Designing a minibinder for a phage minor tail protein

The target is a minor tail protein from an unclassified Laroyevirus, or possibly one domain of it. Its binding site combines hydrophobic side chains on beta strands with histidines and neighbouring loops.

Target sequence: MSHDANPVRAAYVKQYAVEGAEVHYLHPHGKVRGVITRTTDASVWVKLELPGGQAPTFRFTQRETGEYVMSGKGKYGPTLNFTADPKYYGTL

Starting binder, 85 residues: LKRRLRALKKKLHNYYNFADKNRKNFGSKKQIKRAIRIFTKLLNFIKSQQKKAPKSDDDVQFLYDEVQLVILFIIGLLKEILAAQ

Predicted complex (target, then binder):
């Protein structure tokens, strides 16, 4: 996958970044399901279903390459996988 | 500060792995409840420190968020261990 800006890919991924969308986040301590509760042009807020009945919300921001990451910038960290788009995963 | 946050994240990561590996022999209900309380206090402290940090420093804000998420995973794991008692 290229790490350069990719506006076509970013637009493609953004179509799935809508309120109510189911996502999965592949954290080192576990794969967690989440639901998008709020969106802006560049970010989504995801209510993560953590063990123990915890449901915290964290901000994920879209990179120029299209992936949504917790930091919002940079090349690191797991990405959100959108359940509706199995082709477009945070395997990066 | 970033170095200290990375070190804290690593220690929290190690604690999670230890607790996960020792679920069946982790301790009494009282010990588990105490641990939940300790990590909840730590979580609140980290949230407070994040509010004081420069919001424009994405690297610092990112590290605070990552630390919080690991703490939340720990609390979640401890709650699961407690419920399984």
């Amino acid at each position: 996958m290229s790490h350069d800006a990719n506006p076509v890919r970013a637009a493609y991924v953004k179509q799935y970044a809508v309120e109510g969308a189911e996502v999965h986040y592949l954290h080192p301590h576990g794969k967690v399901r989440g639901v998008i509760t709020r969106t802006t042009d560049a970010s989504v807020w995801v209510k993560l279903e953590l063990p123990g009945g915890q449901a915290p919300t964290f901000r994920f921001t879209q990179r120029e390459t299209g992936e949504y990451v917790m930091s919002g910038k940079g090349k690191y960290g797991p990405t959100l996988n959108f359940t509706a788009d199995p082709k477009y995963y945070g395997t990066l | 500060l970033k170095r200290r946050l990375r070190a804290l994240k690593k220690k929290l990561h190690n604690y999670y792995n230890f607790a996960d590996k020792n679920r069946k022999n982790f301790g009494s209900k009282k010990q588990i409840k105490r641990a939940i309380r300790i990590f909840t206090k730590l979580l609140n402290f980290i949230k407070s420190q994040q509010k004081k940090a420069p919001k424009s420093d994405d690297d610092v804000q990112f590290l605070y968020d990552e630390v919080q998420l690991v703490i939340l995973f720990i609390i979640g794991l401890l709650k699961e261990i407690l419920a399984a008692q």

All structures and binding outcomes here are computed predictions, not measurements.

The binder's third helix lies across target Tyr25, His27, Leu50, Phe58 and Met70, while its first helix reaches target His29. Each design makes replacements in the current lead, the best binder so far, beginning with the starting sequence.

1. Q: Binder Phe62 rests on target Met70 and Ser71, Leu72 on target Leu50, Gln54, Pro56 and Phe58, and Lys79 on target Gly52. Say we make F62I, L72T and K79H: gain, loss or no real change in predicted binding? A: A large loss. No reliable bound arrangement emerges. Threonine may cover the hydrophobic patch poorly, but any of the replacements could be responsible.

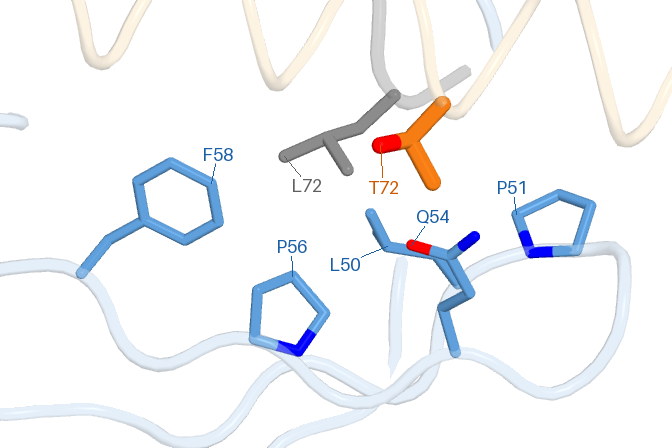
L72T near target Leu50, Gln54, Pro56 and Phe58, with the old side chain gray, the new one orange and target residues blue. Each close-up shows one of several predicted models, with close polar atoms joined by dashes; a bond that most other predictions lack is treated as absent in the text.

2. Q: Binder Phe62 contacts target Met70 and Ser71, Glu66 grazes that methionine, and Gly76 skims target Pro51, Gly52 and Gln54. What affinity change is expected from F62Q, E66Y and G76T? A: A large decrease. The binder cannot be placed with confidence, so there are no contacts to explain why.

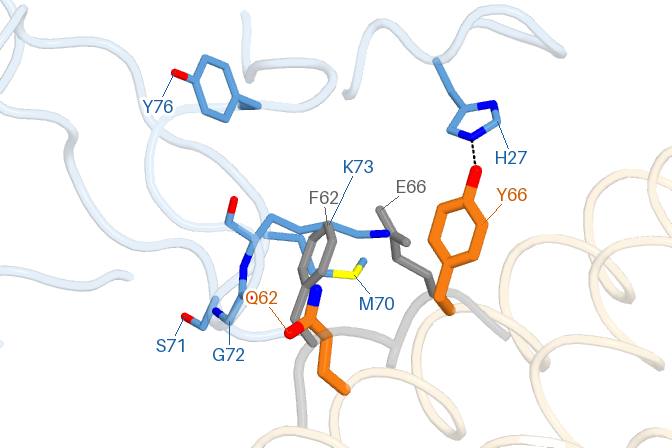
F62Q and E66Y beside target Met70, Ser71 and Tyr76.

3. Q: Binder Tyr16 lies against target His29 and hydrogen-bonds to its backbone. Binder Phe73 covers target His27, His29, Val32, Leu50 and Pro51, and Glu80 brushes that proline. Do Y16W, F73L and E80D cost any predicted binding? A: Yes, a great deal. Trp16 lacks the hydrogen bond, Leu73 retains only target His27, and binder Ile75 leaves target Gln54. Leucine probably cannot fill the ring's space, though its effect is not isolated.

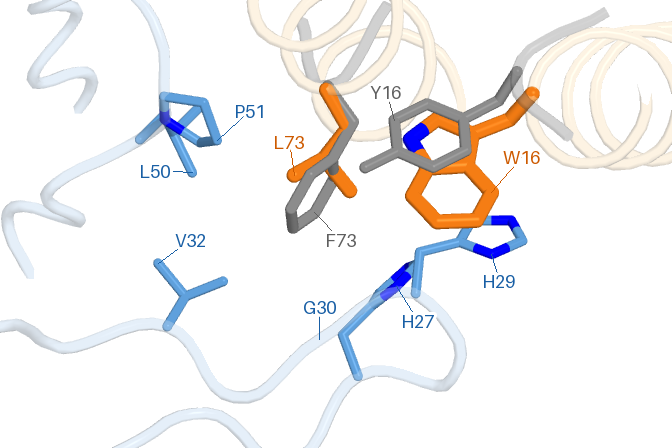
F73L and Y16W with target His27, His29, Val32 and Leu50.

4. Q: Binder Phe62 meets target Met70 and Ser71, Asp65 meets target Phe58 and Met70, and Leu77 has no lasting contact. Which is predicted to bind more tightly, the F62L, D65E and L77F design or the current lead? A: The current lead. Leu62 keeps the same partners, but Glu65 loses target Met70. The longer acid may fit less well, although the other replacements could contribute.

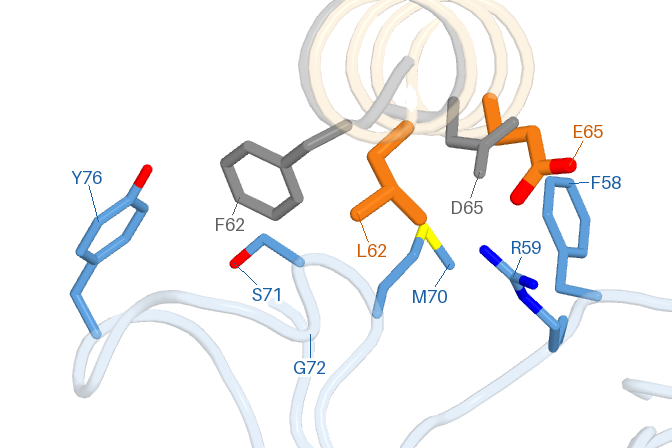
F62L and D65E near target Phe58, Met70 and Ser71.

5. Q: F62Q alone puts an amide where the binder's ring touches target Met70 and Ser71. What is the predicted consequence? A: Enhanced binding, and this design becomes the current lead. Gln62 hydrogen-bonds to the backbone of target Tyr76, and binder His13 gains contact with target Pro28. This target loop seems to reward a polar partner for its backbone. The same replacement appeared in design 2, where its companions apparently masked the benefit.

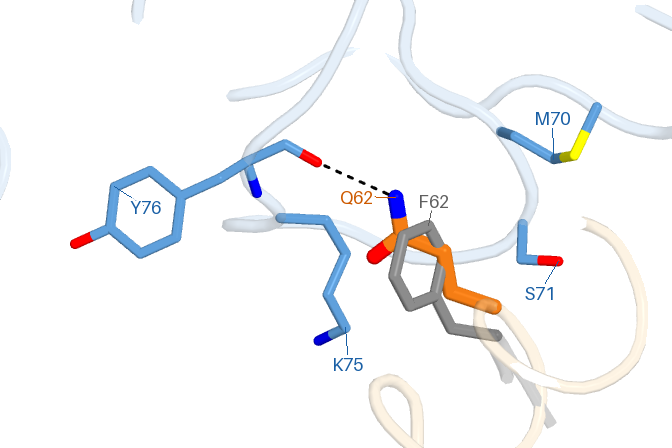
F62Q with target Met70, Ser71, Lys75 and Tyr76.

6. Q: Binder Val60, on the third helix, has no consistent target contact. Say we introduce V60L: gain, loss or no real change in predicted binding? A: No real change, so valine stays. Leu60 also remains out of contact, which probably explains the tolerance. Binder His13 loses target Pro28 without evident cost.

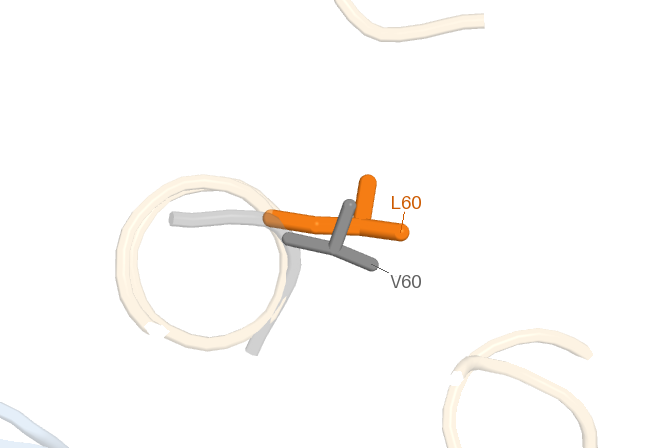
V60L, with no target residue near enough to show.

7. Q: Binder Tyr16 leans on target His29, while the binder's loop residues Leu1 and Asn25 have no regular target partners. What affinity change is expected from L1S, Y16H and N25T? A: An increase, and all three pass into the current lead. His16 both contacts and hydrogen-bonds to target His29, while binder His13 lets go of target Pro28. Ser1 and Thr25 stay off the interface. Histidine's ring nitrogens offer a plausible explanation, but no design tests Y16H alone.

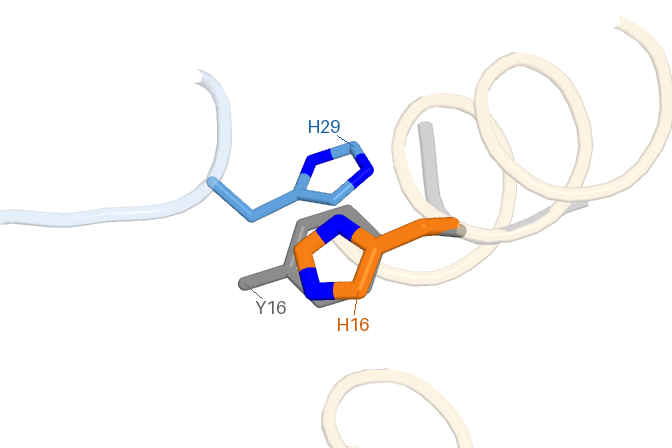
Y16H beside target His29.

8. Q: Binder Gln68 sits against target Phe58. Does Q68E cost anything in modelled binding? A: No, binding holds, and the current lead is unchanged. Glu68 keeps that contact, and binder Leu72 adds packing against target Gln54. The similarly shaped acid probably presents much the same surface to the ring.

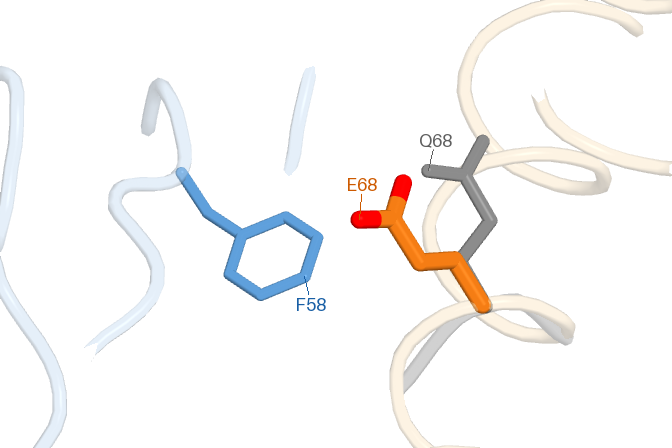
Q68E next to target Phe58.

9. Q: Binder Glu66 only grazes target Met70. Which should bind more tightly in the model, E66F or the current lead? A: The current lead, by a wide margin. Phe66 settles against the methionine, but binder Asp58 loses its packing with target Gly72. The ring may disturb the fit along this loop, or the lost charge may matter.

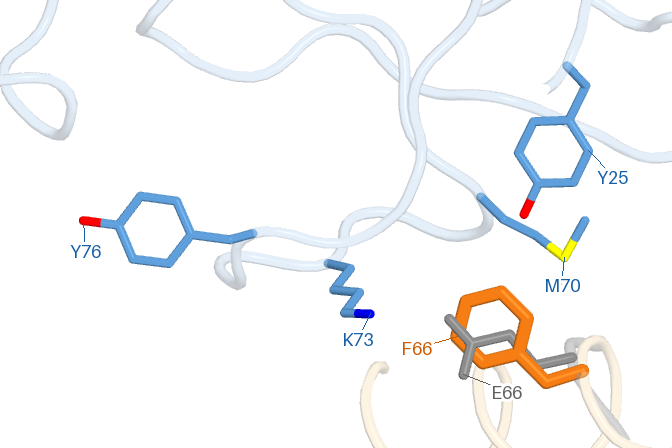
E66F among target Tyr25, Met70, Lys73 and Tyr76.

10. Q: Binder Phe73 spans target His27, His29, Val32, Leu50 and Pro51. How would you sum up the predicted effect of F73M? A: Reduced binding. Met73 reaches only the histidines, and binder Ile75 loses target Gln54. A new hydrogen bond from binder Asn17 to target His29 does not compensate. A flexible chain apparently fills this space less well than a broad, flat ring.

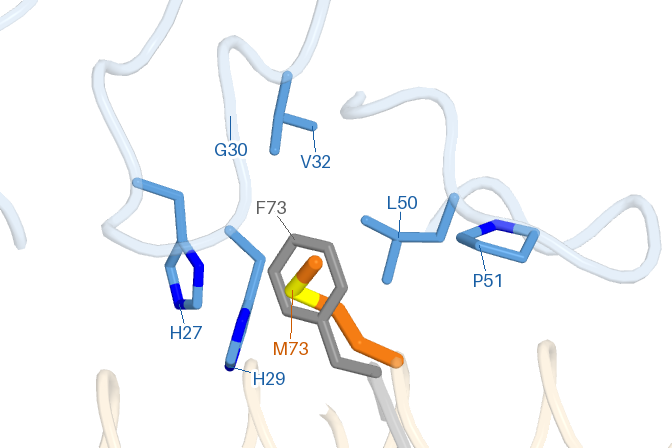
F73M with target His27, His29, Val32, Leu50 and Pro51.

11. Q: Binder Leu69 nestles among target Tyr25, His27, Leu50 and Phe58. Binder Glu66 skims target Met70, and Glu80 skims target Pro51 and Gly52. Say we make E66S, L69Y and E80H: predicted gain, loss or no real change? A: A large loss. Tyr69 adds target Leu48 and Met70 and a hydrogen bond to target His27, yet binder Asp65 loses target Phe58 and Met70. Ser66 remains marginal and His80 has no stable contact. Tyrosine's bulk may displace neighbouring contacts, though it cannot be blamed alone.

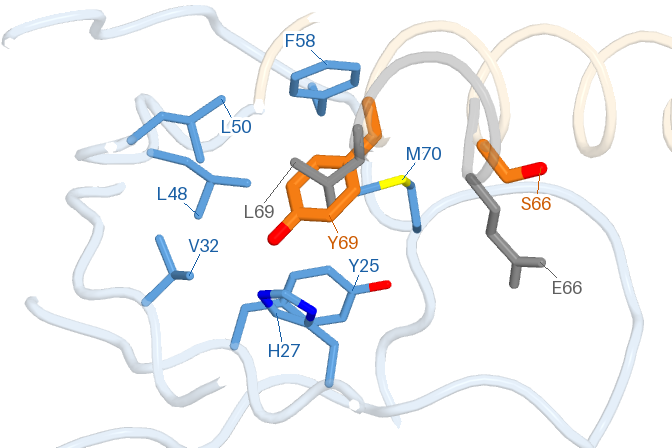
L69Y and E66S near target Tyr25, His27, Leu48, Phe58 and Met70.

12. Q: Binder Leu72 covers target Leu50, Pro56 and Phe58, with a backbone hydrogen bond to target Gln54. Binder Gln68 also meets target Phe58, and Glu66 brushes target Met70. What affinity change is expected from E66L, Q68A and L72V? A: A steep decrease. The model finds no dependable docking arrangement. Shortening both side chains beside target Phe58 could remove useful packing, and losing Glu66 could add to the damage.

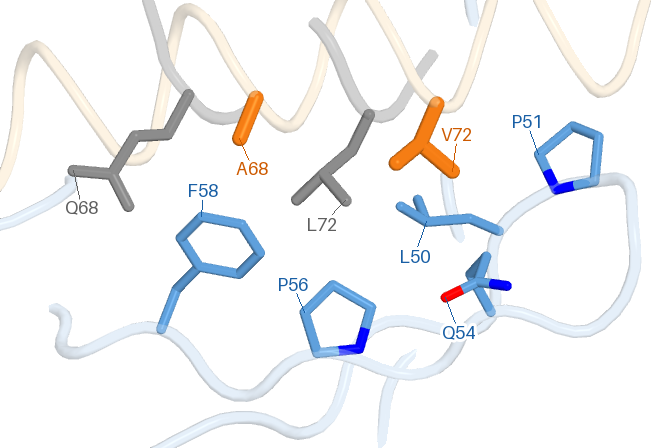
L72V and Q68A beside target Leu50, Pro56 and Phe58.

13. Q: Binder Phe73 fills the space among target His27, His29, Val32, Leu50 and Pro51. Binder Val70 just reaches those histidines, and Glu80 just reaches target Pro51 and Gly52. Do V70T, F73L and E80N cost any predicted binding? A: Yes, much is lost. Thr70 and Asn80 remain peripheral, while Leu73 keeps only target His27 and Pro51. Binder Leu69 gains target Leu48, but Ile75 again loses target Gln54. The resemblance to design 10 suggests that the missing ring contributes.

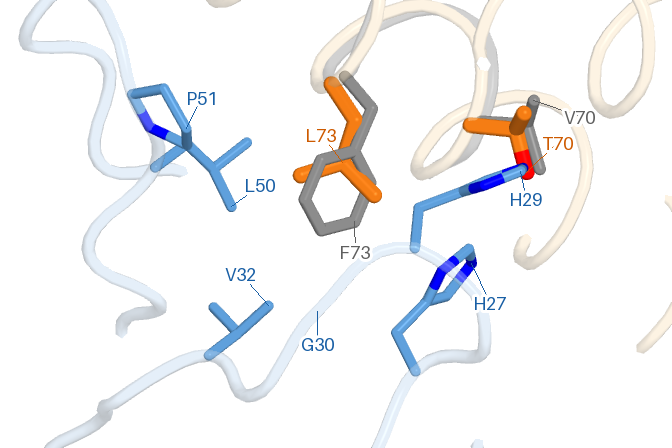
F73L and V70T near target His27, His29 and Pro51.

14. Q: Binder His16 touches and hydrogen-bonds to target His29. Compare H16S with the current lead: which is predicted to bind more tightly? A: Neither; they look equivalent, and histidine stays. Ser16 keeps a hydrogen bond without the packing, suggesting that a small polar group suffices. Other contacts shift both ways: binder Leu69 gains target Leu48, for example, while Phe73 loses target Val32.

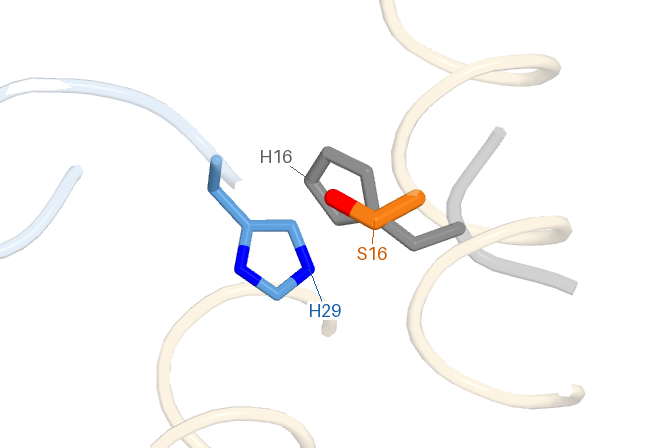
H16S next to target His29.

15. Q: Binder Asp58 contacts target Gly72 and hydrogen-bonds to the backbone of target Lys73. Binder Leu72 and Phe73 together cover the patch around target His27, Leu50 and Phe58. What is the predicted consequence of D58T, L72E and F73L? A: Greatly reduced binding. No trustworthy complex results. Placing a charge against hydrophobic residues while shrinking the adjacent side chain is probably costly, but the effects cannot be separated.

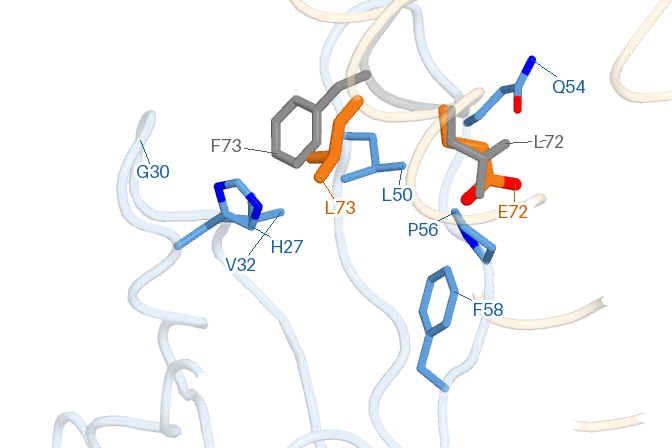
F73L and L72E with target His27, Leu50, Pro56 and Phe58.

16. Q: Binder Gln68 rests on target Phe58. Say we shorten it with Q68N: gain, loss or no real change in computed binding? A: No real change, and glutamine is retained. Asn68 hardly reaches the ring, so this contact probably contributes little.

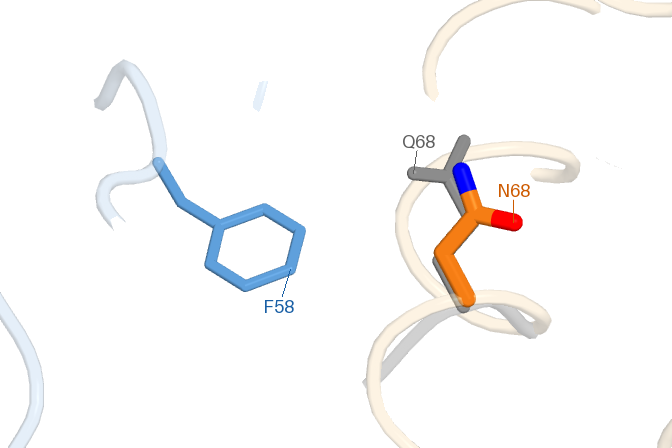
Q68N beside target Phe58.

17. Q: Binder Glu66 makes only glancing contact with target Met70. What affinity change is expected from E66I? A: A decrease. Ile66 now lies against target Tyr76, so the contacts alone do not explain the result. Together with E66F, it suggests that this position at the rim suits a charged, water-friendly side chain better than a hydrophobic one.

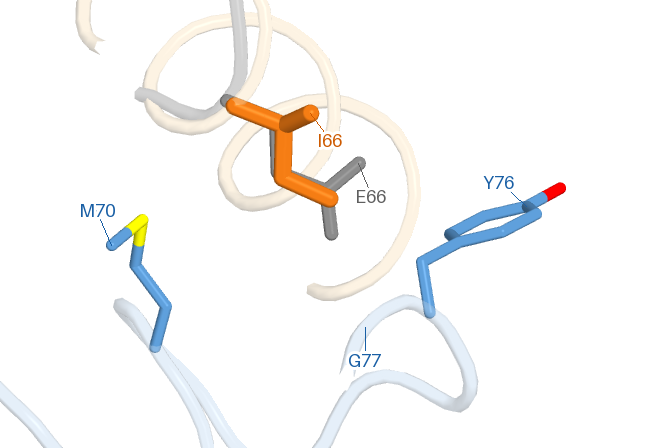
E66I near target Met70, Tyr76 and Gly77.

18. Q: Binder Leu69 sits amid target Tyr25, His27, Leu50 and Phe58. Does L69E cost anything in predicted binding? A: Yes, the loss is large. Glu69 contacts and hydrogen-bonds to target Tyr25 and His27 but gives up target Leu50 and Phe58. Binder Gln68 also leaves that phenylalanine, while Gln62 gains target Gly72. The new bonds probably cannot repay the lost hydrophobic packing and the cost of taking a charge out of water.

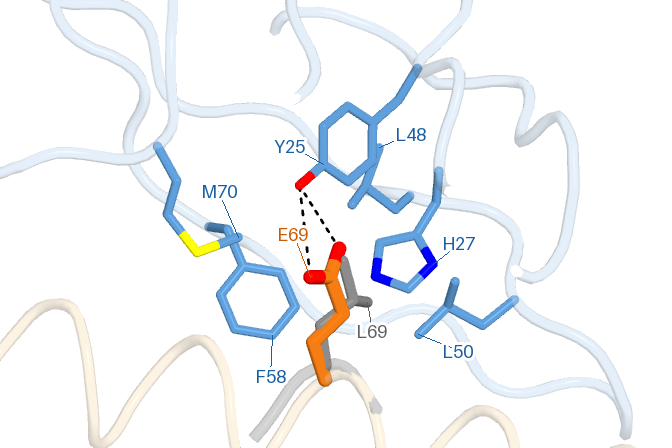
L69E among target Tyr25, His27, Leu50 and Phe58.

19. Q: Binder Asp65 contacts target Phe58 and Met70 and hydrogen-bonds to target Ser71. Binder Gln61 and Glu66 brush that serine and methionine, respectively. What is the predicted effect of Q61P, D65Q and E66S? A: Reduced binding. Gln65 keeps the packing but bonds to the backbone of target Arg59 instead, while Pro61 and Ser66 stay marginal. Binder Gln62 gains target Met70 and Ser71, and Asp58 loses target Gly72. Helix strain from proline, the removed charges or the redirected bond could each contribute.

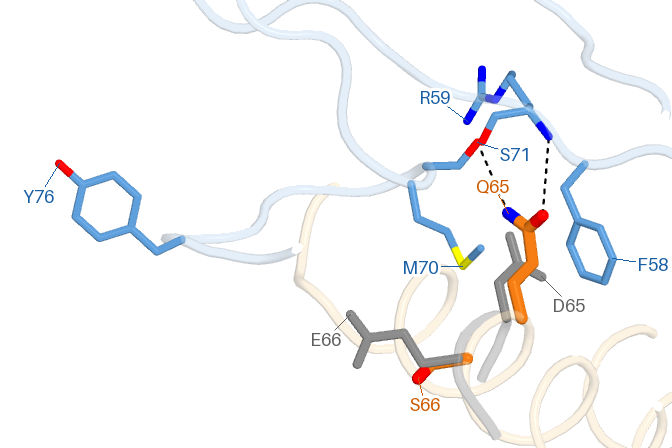
D65Q and E66S with target Phe58, Arg59, Met70 and Ser71.

The best binder overall is design 7, which carries L1S, Y16H, N25T and F62Q. It is predicted to bind better than the starting design, and its interface is modelled with confidence.

Final sequence: SKRRLRALKKKLHNYHNFADKNRKTFGSKKQIKRAIRIFTKLLNFIKSQQKKAPKSDDDVQQLYDEVQLVILFIIGLLKEILAAQ

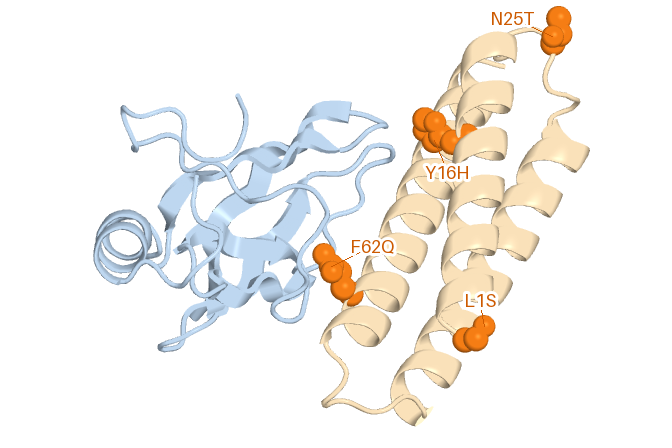
The final complex, with the target pale blue, the binder pale orange and side chains that differ from the start as orange spheres.

For this target, the predictions favor a hydrophobic centre on the binder's third helix. Leu69 fits among target Tyr25, His27, Leu50 and Phe58, and the aromatic ring of Phe73 reaches from the target's histidines to its Val32, Leu50 and Pro51. Single replacements support both choices. Binder Leu72 also appears to need its full hydrophobic side chain, although it is only ever changed in combination.

Around that centre, the predictions favor polar partners. Binder Gln62 bonds to the backbone of target Tyr76, and the short acids Asp58 and Asp65 engage the same target loop, though neither is tested alone. Binder His13 and His16 hydrogen-bond to target His29, with serine serving about as well at position 16. Binder positions 60 and 68 tolerate the conservative replacements tried.

The changes to avoid in the binder, on these predictions, are an acid at position 69, loss of the ring at 73 and hydrophobic replacements for Glu66. With less certainty, the same goes for extra bulk at 69 and smaller or charged side chains at 72. An added contact or hydrogen bond seems worth little if the central packing or the polar rim is sacrificed to make it.